# Shaping a minibinder against a plasmid mobilization protein

The target is a plasmid mobilization protein from Alphaproteobacteria, or possibly one domain of it. Its binding site comprises an N-terminal strand, the helices that follow and nearby loops.

Target sequence: MGEKDYTLQVRMSESEKKAFEMAASSAGISISAWVRDRLRRVARDELQSSGLKVPFIEEMKAKDGD

Starting 91-residue minibinder: DSYINLSRSDVRFFIDVFLAIYKSSGLSIKEVLEKSPIFNPKRIAEILVDGAKEHGVKAESIEVYFVYDGKRVEDSELPDVLEKIIEEENN

Computed backbone of the complex, before any changes:
Amino acid sequence: MGEKDYTLQVRMSESEKKAFEMAASSAGISISAWVRDRLRRVARDELQSSGLKVPFIEEMKAKDGD
Amino acid sequence: DSYINLSRSDVRFFIDVFLAIYKSSGLSIKEVLEKSPIFNPKRIAEILVDGAKEHGVKAESIEVYFVYDGKRVEDSELPDVLEKIIEEENN
């Protein structure tokens, strides 16, 4: 099978993960969505201020669940 | 230790953004990685630590890395792995 997968892993302590889960819950989203949303926002802001063009930026916003 | 795993669909935006920059810039893969800090695992860890601080969470031991074909990707391997992913996306 020629399909190769790629993922991103974030390693932390159990107490740190619980704290992130609580923060995400107060925002009404899962911990995975919280991480994804944070990374999308920062990536958009940093790439735009660096002068690099990011043609998919609106699609990145749409995946955060409206 | 505990993990948050961002699936392929969760991180596809990284690959799509990387490809767009790479194709439009004329830079090498290494140069794009240097100019696009969001693809740097150490920068990603900093972003998450900062986000934790905003919510009152103290996070000191966050480690971030890509996994490709079931193997952790070392920083030195990242350009080669991205080249493979780009090749696969073009087919």
């Amino acid at each position: 099978m020629g399909e190769k997968d790629y993922t991103l892993q974030v390693r932390m302590s159990e107490s740190e993960k619980k704290a992130f889960e609580m923060a995400a819950s107060s925002a009404g989203i899962s911990i995975s969505a919280w991480v994804r949303d944070r990374l999308r926002r920062v990536a958009r802001d940093e790439l735009q201020s660096s002068g690099l063009k990011v043609p998919f930026i609106e699609e990145m916003k749409a995946k955060d669940g409206d | 230790d505990s993990y948050i795993n961002l699936s392929r669909s969760d991180v596809r935006f990284f690959i799509d953004v990387f490809l767009a920059i790479y194709k439009s810039s004329g830079l090498s893969i290494k140069e794009v990685l240097e100019k696009s800090p969001i693809f740097n695992p150490k920068r990603i860890a900093e972003i998450l630590v900062d986000g934790a601080k905003e919510h009152g969470v103290k996070a000191e031991s966050i480690e971030v890395y890509f996994v490709y074909d079931g193997k952790r990707v070392e920083d030195s391997e990242l350009p080669d792995v991205l080249e493979k992913i780009i090749e696969e996306e073009n087919n």

All structures and outcomes here are computational predictions, and none has been checked by experiment. Each trial makes substitutions in the template, the best binder so far, and is compared with it. Residues belong to the binder unless marked as the target's.

## The paired strands and their surroundings

Trial 1. What does S36N + E63I do, when loop residue S36 grazes target L47 and L52 and strand residue E63 forms a salt bridge with target R11?

Result: Predicted affinity is about the same, and the template stays. N36 rests against target L47, while I63 loses the salt bridge but keeps its backbone hydrogen bond. The charge pair seems dispensable, unless N36 compensates.

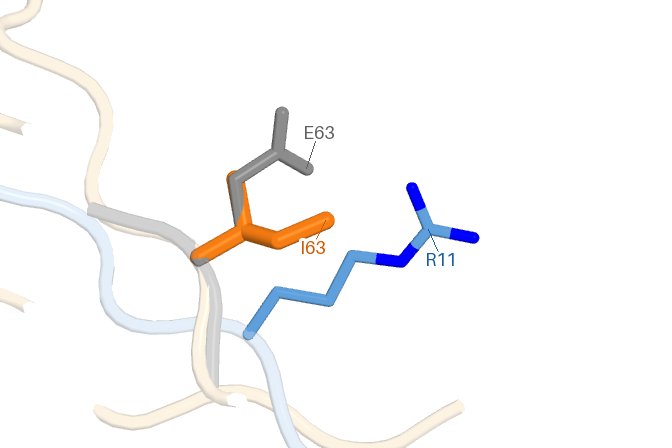
E63I beside target R11, with the old side chain gray, the new one orange and target residues blue. In every panel, a dashed line is a polar contact in that particular model; some don't hold up in repeat predictions, and the text doesn't count them.

Trial 2. Helix 3 residue L48 touches target V10 and V35, and strand residue V64 touches target L8 and V10. How does L48M + V64R fare?

Result: The modelled interaction hardly changes. M48 additionally reaches target F20 and W34, while R64 loses target V10, so gain and loss may cancel.

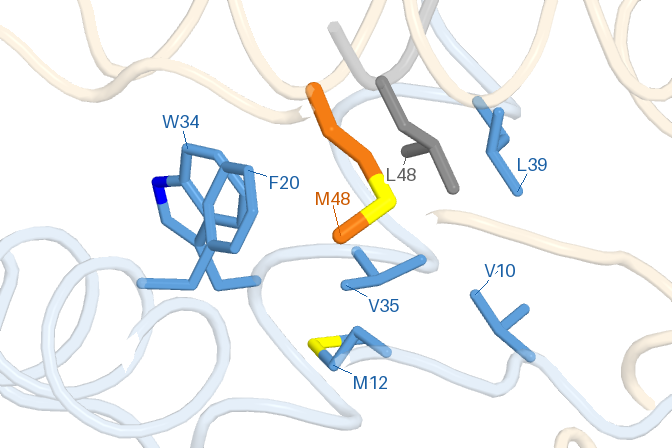
L48M among target V10, F20, W34 and V35.

Trial 3. What follows from D1S + A59V + V67I? Terminal D1 pairs with target R11, loop residue A59 touches target E16, and strand residue V67 lies against target Q9.

Result: Predicted affinity is higher, and this becomes the template. S1 hydrogen-bonds to target R11, V59 adds target F20, and I67 keeps the backbone bond to target T7. Covering that aromatic ring may help, though no substitution is tested alone.

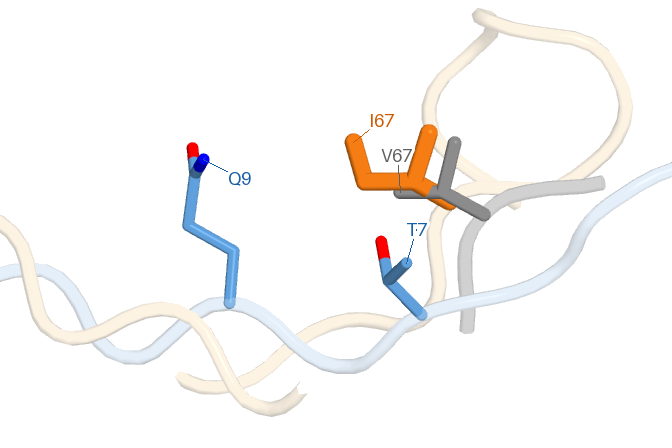
V67I beside target T7 and Q9.

Trial 4. Loop residue I62 touches target V10, while Y68 and D69, at the end of strand 2, touch target K4. What does I62V + Y68F + D69E change?

Result: Predicted binding stays level. V62 adds target M12 and F20, and F68 and E69 remain against target K4. These conservative substitutions probably preserve much of the local chemistry.

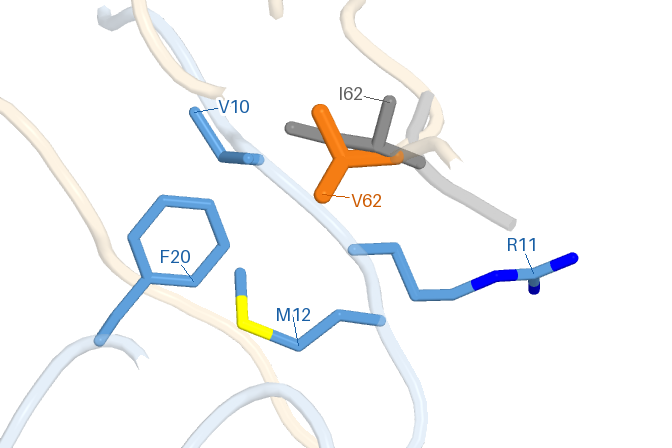
I62V near target V10, M12 and F20.

Trial 5. How does A20Y + Y68N compare, given that A20 in helix 1 only brushes target L47, L52 and V54, and Y68 contacts target K4?

Result: The pair is expected to hurt. Y20 spreads along target K53 to F56, and N68 moves to target Y6. Losing the ring at 68 or accommodating one at 20 may cost more than the added contacts return.

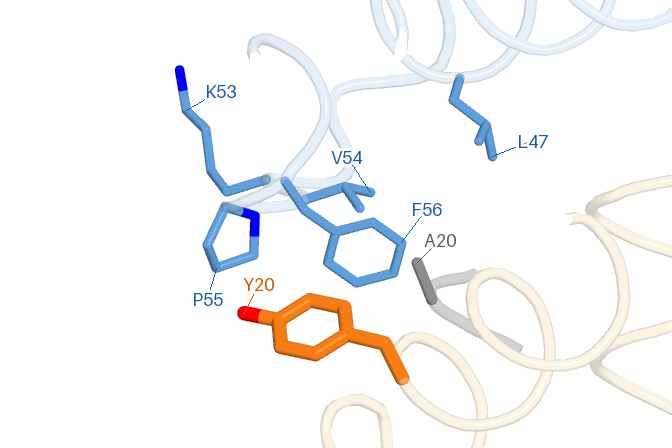
A20Y beside target L47 and K53 to F56.

Trial 6. Strand residue N5 skims target Q9, helix 1 residue V11 touches target L8, and D69 touches target K4. What comes of N5L + V11T + D69L?

Result: The design is a comparable predicted binder. L5 meets target T7 and Q9, T11 hydrogen-bonds to the backbone of target Y6, and L69 keeps the backbone bond to target D5. Main-chain pairing can survive a side-chain swap, which may explain some of this tolerance.

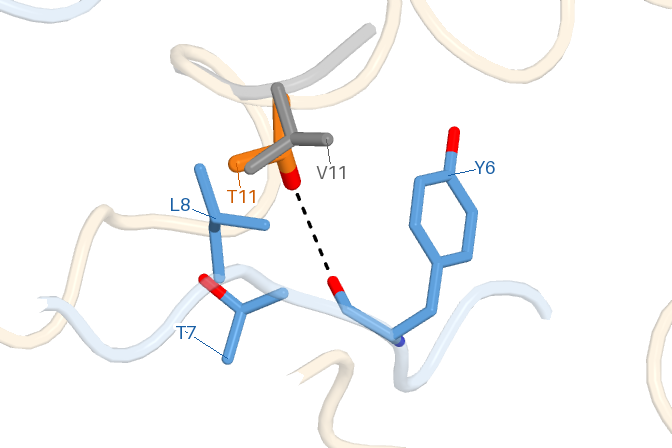
V11T beside target Y6, T7 and L8.

## The hydrophobic faces of the target's helices

Trial 7. What is the effect of I4V + A52I + V57F? Strand residue I4 sits among target M12, I31 and V35, helix residue A52 meets target F20, and loop residue V57 meets target A19.

Result: Predicted affinity is essentially unchanged. V4 keeps target M12 and I31 but loses V35, I52 adds target A19 and W34, and F57 adds target M22. The larger side chains may offset the smaller valine.

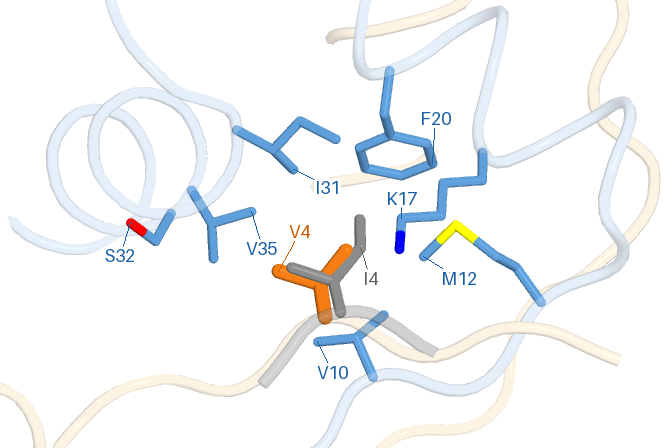
I4V among target M12, I31, S32 and V35.

Trial 8. With I4 in that same pocket and I62 against target V10, what does I4N + I62M do?

Result: The modelled interaction gets weaker. M62 gains target F20, but N4 loses target M12 and V35 despite keeping its backbone pairing. A polar amide probably suits this oily pocket poorly.

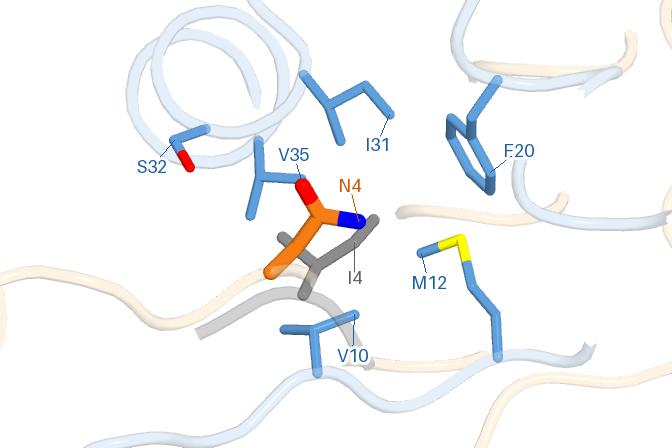
I4N among target M12, I31 and V35.

Trial 9. R43 in helix 3 has no lasting target contact, and I62 touches target V10. How does R43F + I62V fare?

Result: It is predicted to stabilize the complex and becomes the template. F43 settles against target V42, and V62 adds target F20. Since I62V also appears in the neutral trial 4, the new nonpolar contact at 43 is a plausible contributor, though it is not isolated.

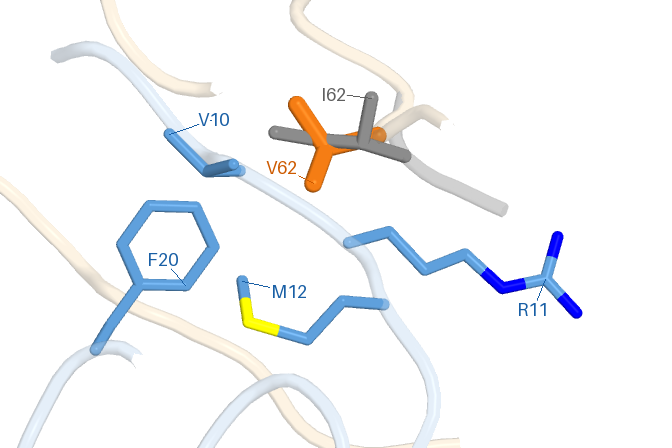
I62V with target V10, M12 and F20.

## Along the target's N-terminal segment

Trial 10. What happens with R8T + E63Q? R8 in helix 1 forms a salt bridge with target E3 and contacts target K4 and Y6, while E63 pairs with target R11.

Result: Predicted affinity is lower. T8 bonds to the backbone of target Y6, but both salt bridges disappear. Their combined loss may matter, although trial 1 suggests that the one at 63 can be spared.

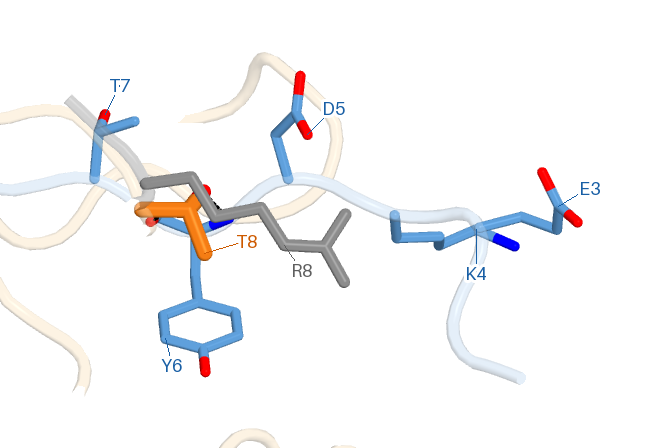
R8T beside target E3, K4 and Y6.

Trial 11. D69 now forms a salt bridge with target K4, while I85 and E88 in helix 4 touch target Y6 and K4, respectively. What does D69W + I85Y + E88Y bring?

Result: This is a poorer predicted binder. W69 shifts to target E3, Y85 hydrogen-bonds to target Y6, and Y88 stays by target K4. Removing acidic groups near that lysine is a plausible cost.

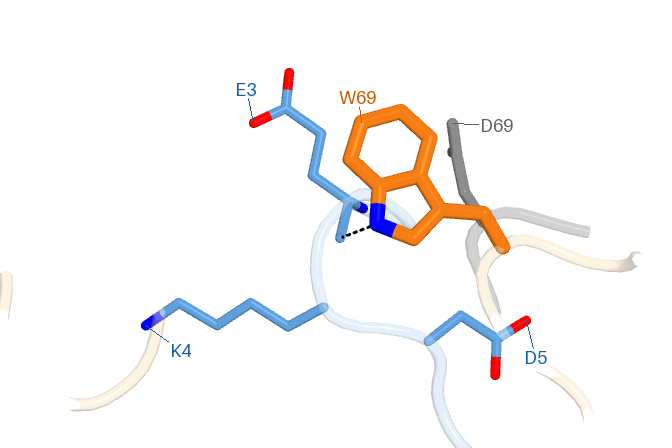
D69W beside target E3, K4 and D5.

Trial 12. Strand residue L6 touches target L8, V35 and R36; in helix 1, I15 meets target Y6 and V17 meets target L47 and F56. How does L6W + I15W + V17W compare?

Result: Predicted affinity is far lower. W6 loses target R36, W15 hydrogen-bonds to target Y6, and W17 trades target L47 for A43. I4 also loses target F20 and V35, suggesting that the bulky rings disturb the fit.

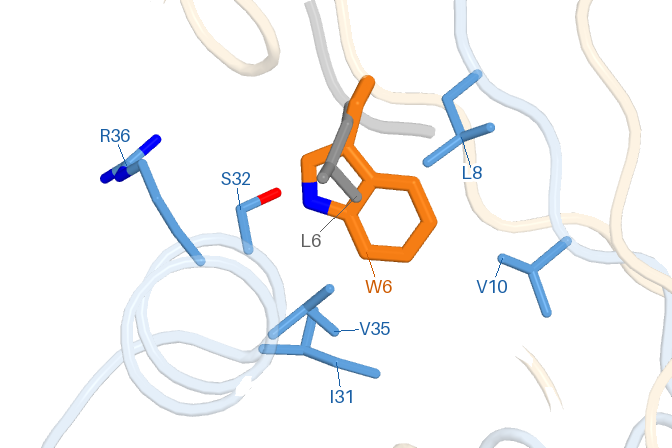
L6W among target L8, V35 and R36.

## Around target W34

Trial 13. What follows from H55Y + V62L + I67Y? H55 in helix 3 hydrogen-bonds to target S26 and W34, V62 touches target V10 and F20, and I67 touches target Q9.

Result: The modelled interaction gets much weaker. Y55 lies against target A19, M22 and A23 without the histidine's hydrogen bonds, L62 trades target V10 for M12, and Y67 keeps the old contacts. Tyrosine may be too long to bond where histidine does.

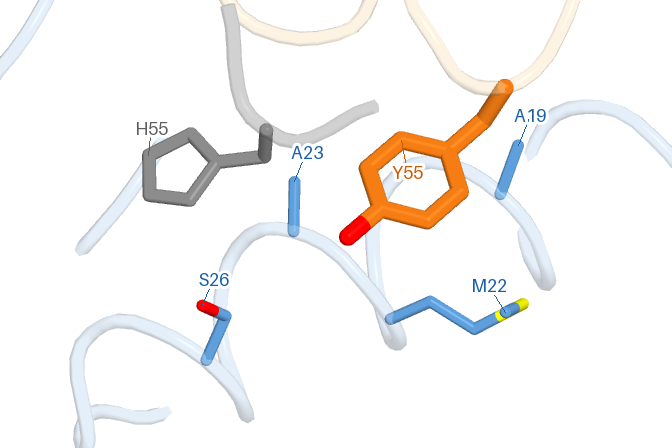
H55Y near target A19, M22, A23 and S26, with the old binder laid onto the new pose.

Trial 14. V17 touches target L47 and F56, S36 hydrogen-bonds to target E46, and H55 bonds to target S26 and W34. What does V17L + S36A + H55M do?

Result: It is predicted to destabilize the complex greatly. L17 keeps the same partners and M55 still touches target A23 and W34, but the hydrogen bonds at 36 and 55 vanish. Together with trial 13, this suggests that filling space cannot replace histidine's polar ring.

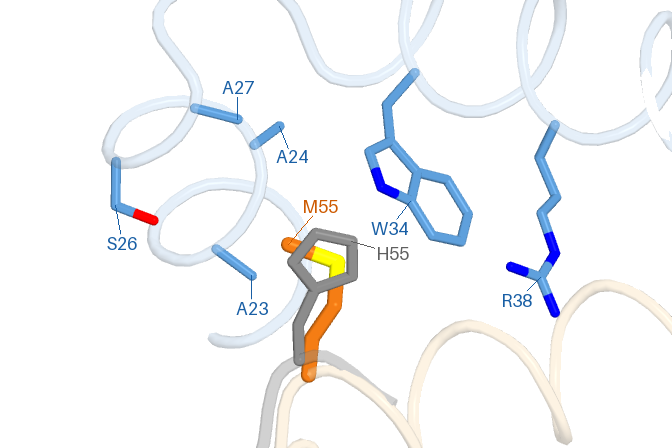
H55M among target A23, S26, W34 and R38.

## Helix 1 and target Y6

Trial 15. How does I15V + D16L + Y68R fare, when the old residues touch target Y6, P55 and K4, respectively?

Result: The design is a far poorer predicted binder. V15 keeps target Y6, L16 moves to target M60, and R68 bonds to the backbone of target E3. As in trial 5, losing the ring against target K4 may contribute.

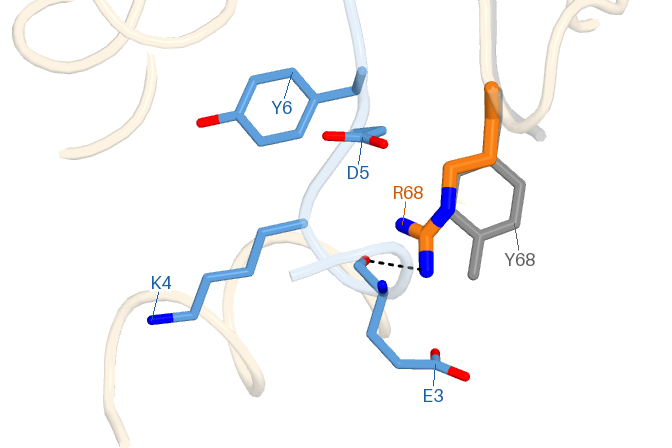
Y68R beside target E3 to Y6.

Trial 16. R8 and D10 form salt bridges with target E3 and R36, respectively, and I15 touches target Y6. What comes of R8Q + D10Q + I15V?

Result: The modelled interaction gets stronger, making this the template. Q8 bonds to the backbone of target Y6, Q10 bonds to target S32, and V15 keeps its contact. Neutral hydrogen bonds may serve well here, but T8 makes the same backbone bond in trial 10, so that bond alone cannot explain the gain.

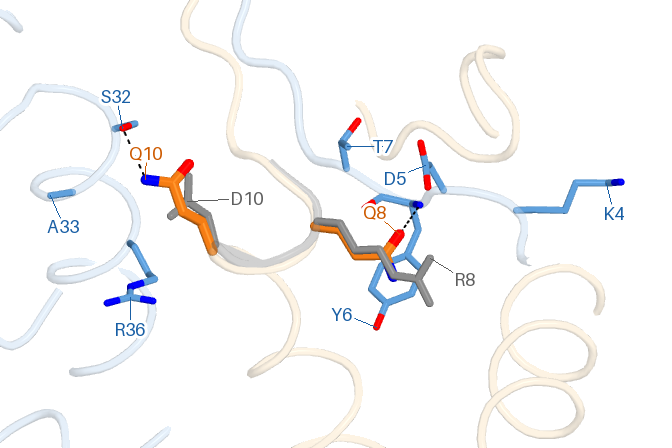
R8Q + D10Q with target Y6, S32 and R36.

## Beside target V10 to M12

Trial 17. What does S7D + V15M + E63D change? Loop residue S7 grazes target T7, V15 touches target Y6, and E63 pairs with target R11.

Result: These substitutions are expected to hurt. D7 makes little contact, M15 stays on target Y6, and D63 keeps the salt bridge. Nearby L6 loses side-chain contact with target L8, but the contacts offer no clear cause.

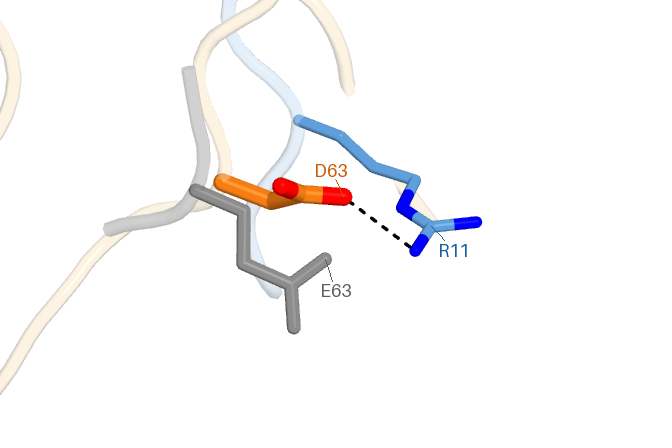
E63D beside target R11.

Trial 18. Loop residue E60 scarcely reaches target E16, and E63 pairs with target R11. How does E60D + E63D compare?

Result: Predicted affinity holds steady. D60 sits near the like-charged target E16, and D63 retains the salt bridge. The shorter acid at 63 seems tolerated, pointing toward S7D or V15M as the liability in trial 17.

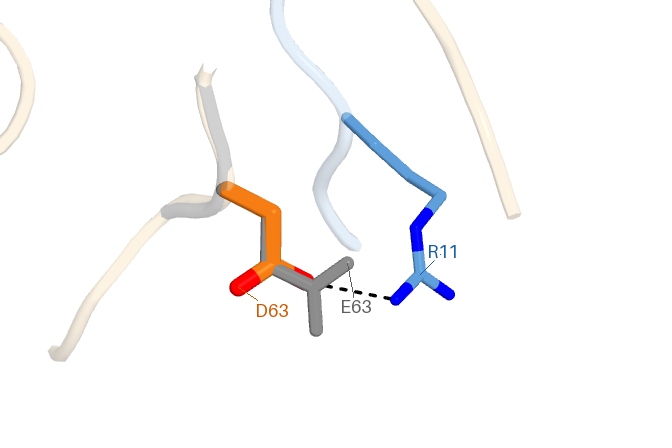
E63D shown with target R11.

Trial 19. I4 touches target M12, F20, I31 and V35, and loop residue I38 touches target V42. What is the effect of I4L + I38L?

Result: Predicted affinity is much lower. L38 adds target A43, while L4 gains target S32 but loses M12 and F20. Branching next to the backbone may matter at position 4, since isoleucine and valine retain target M12 whereas leucine and asparagine do not.

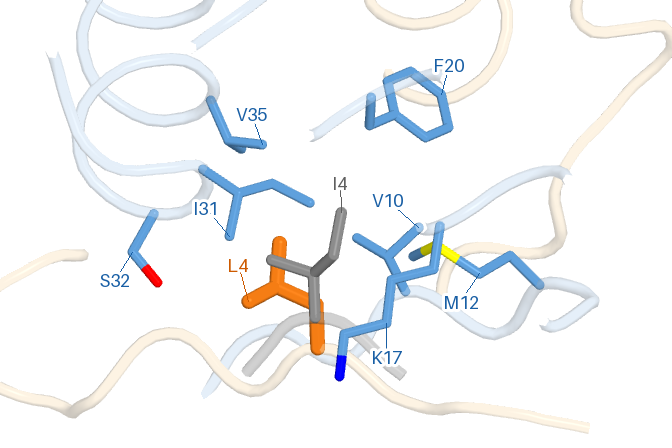
I4L among target M12, F20, I31 and V35.

## The whole interface

The best design comes from trial 16 and is a far better predicted binder than the start. It carries D1S + R8Q + D10Q + I15V + R43F + A59V + I62V + V67I.

Final sequence: SSYINLSQSQVRFFVDVFLAIYKSSGLSIKEVLEKSPIFNPKFIAEILVDGAKEHGVKVESVEVYFIYDGKRVEDSELPDVLEKIIEEENN

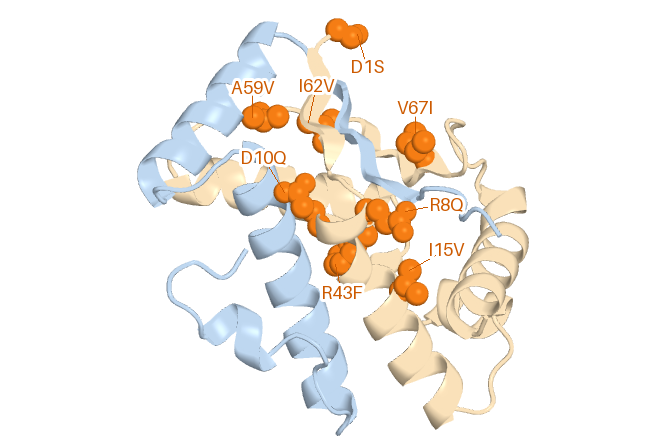
The final complex, with the target pale blue, the binder pale orange and side chains that differ from the start as orange spheres.

The predictions favor a binder that pairs with both edges of the target's strand, through the backbones of S2, I4 and L6 on one side and E63, Y65 and I67 on the other. Moderately sized nonpolar side chains at 4, 6, 48, 59 and 62 cover target L8, V10, F20 and V35, while F13, F14, F43 and I47 extend the cover to target L39 and V42.

Around this core, the favored design has histidine at 55 bonding to target S26 and W34, glutamines at 8 and 10, and an aromatic ring at 68 against target K4, with acidic residues nearby. Position 63 seems more forgiving.

Because the substitutions come in groups, advice on single positions is inference. Still, the predictions favor avoiding asparagine or leucine at 4, tryptophans together at 6, 15 and 17, a nonaromatic residue at 68, and replacements that give up the hydrogen bonds of H55.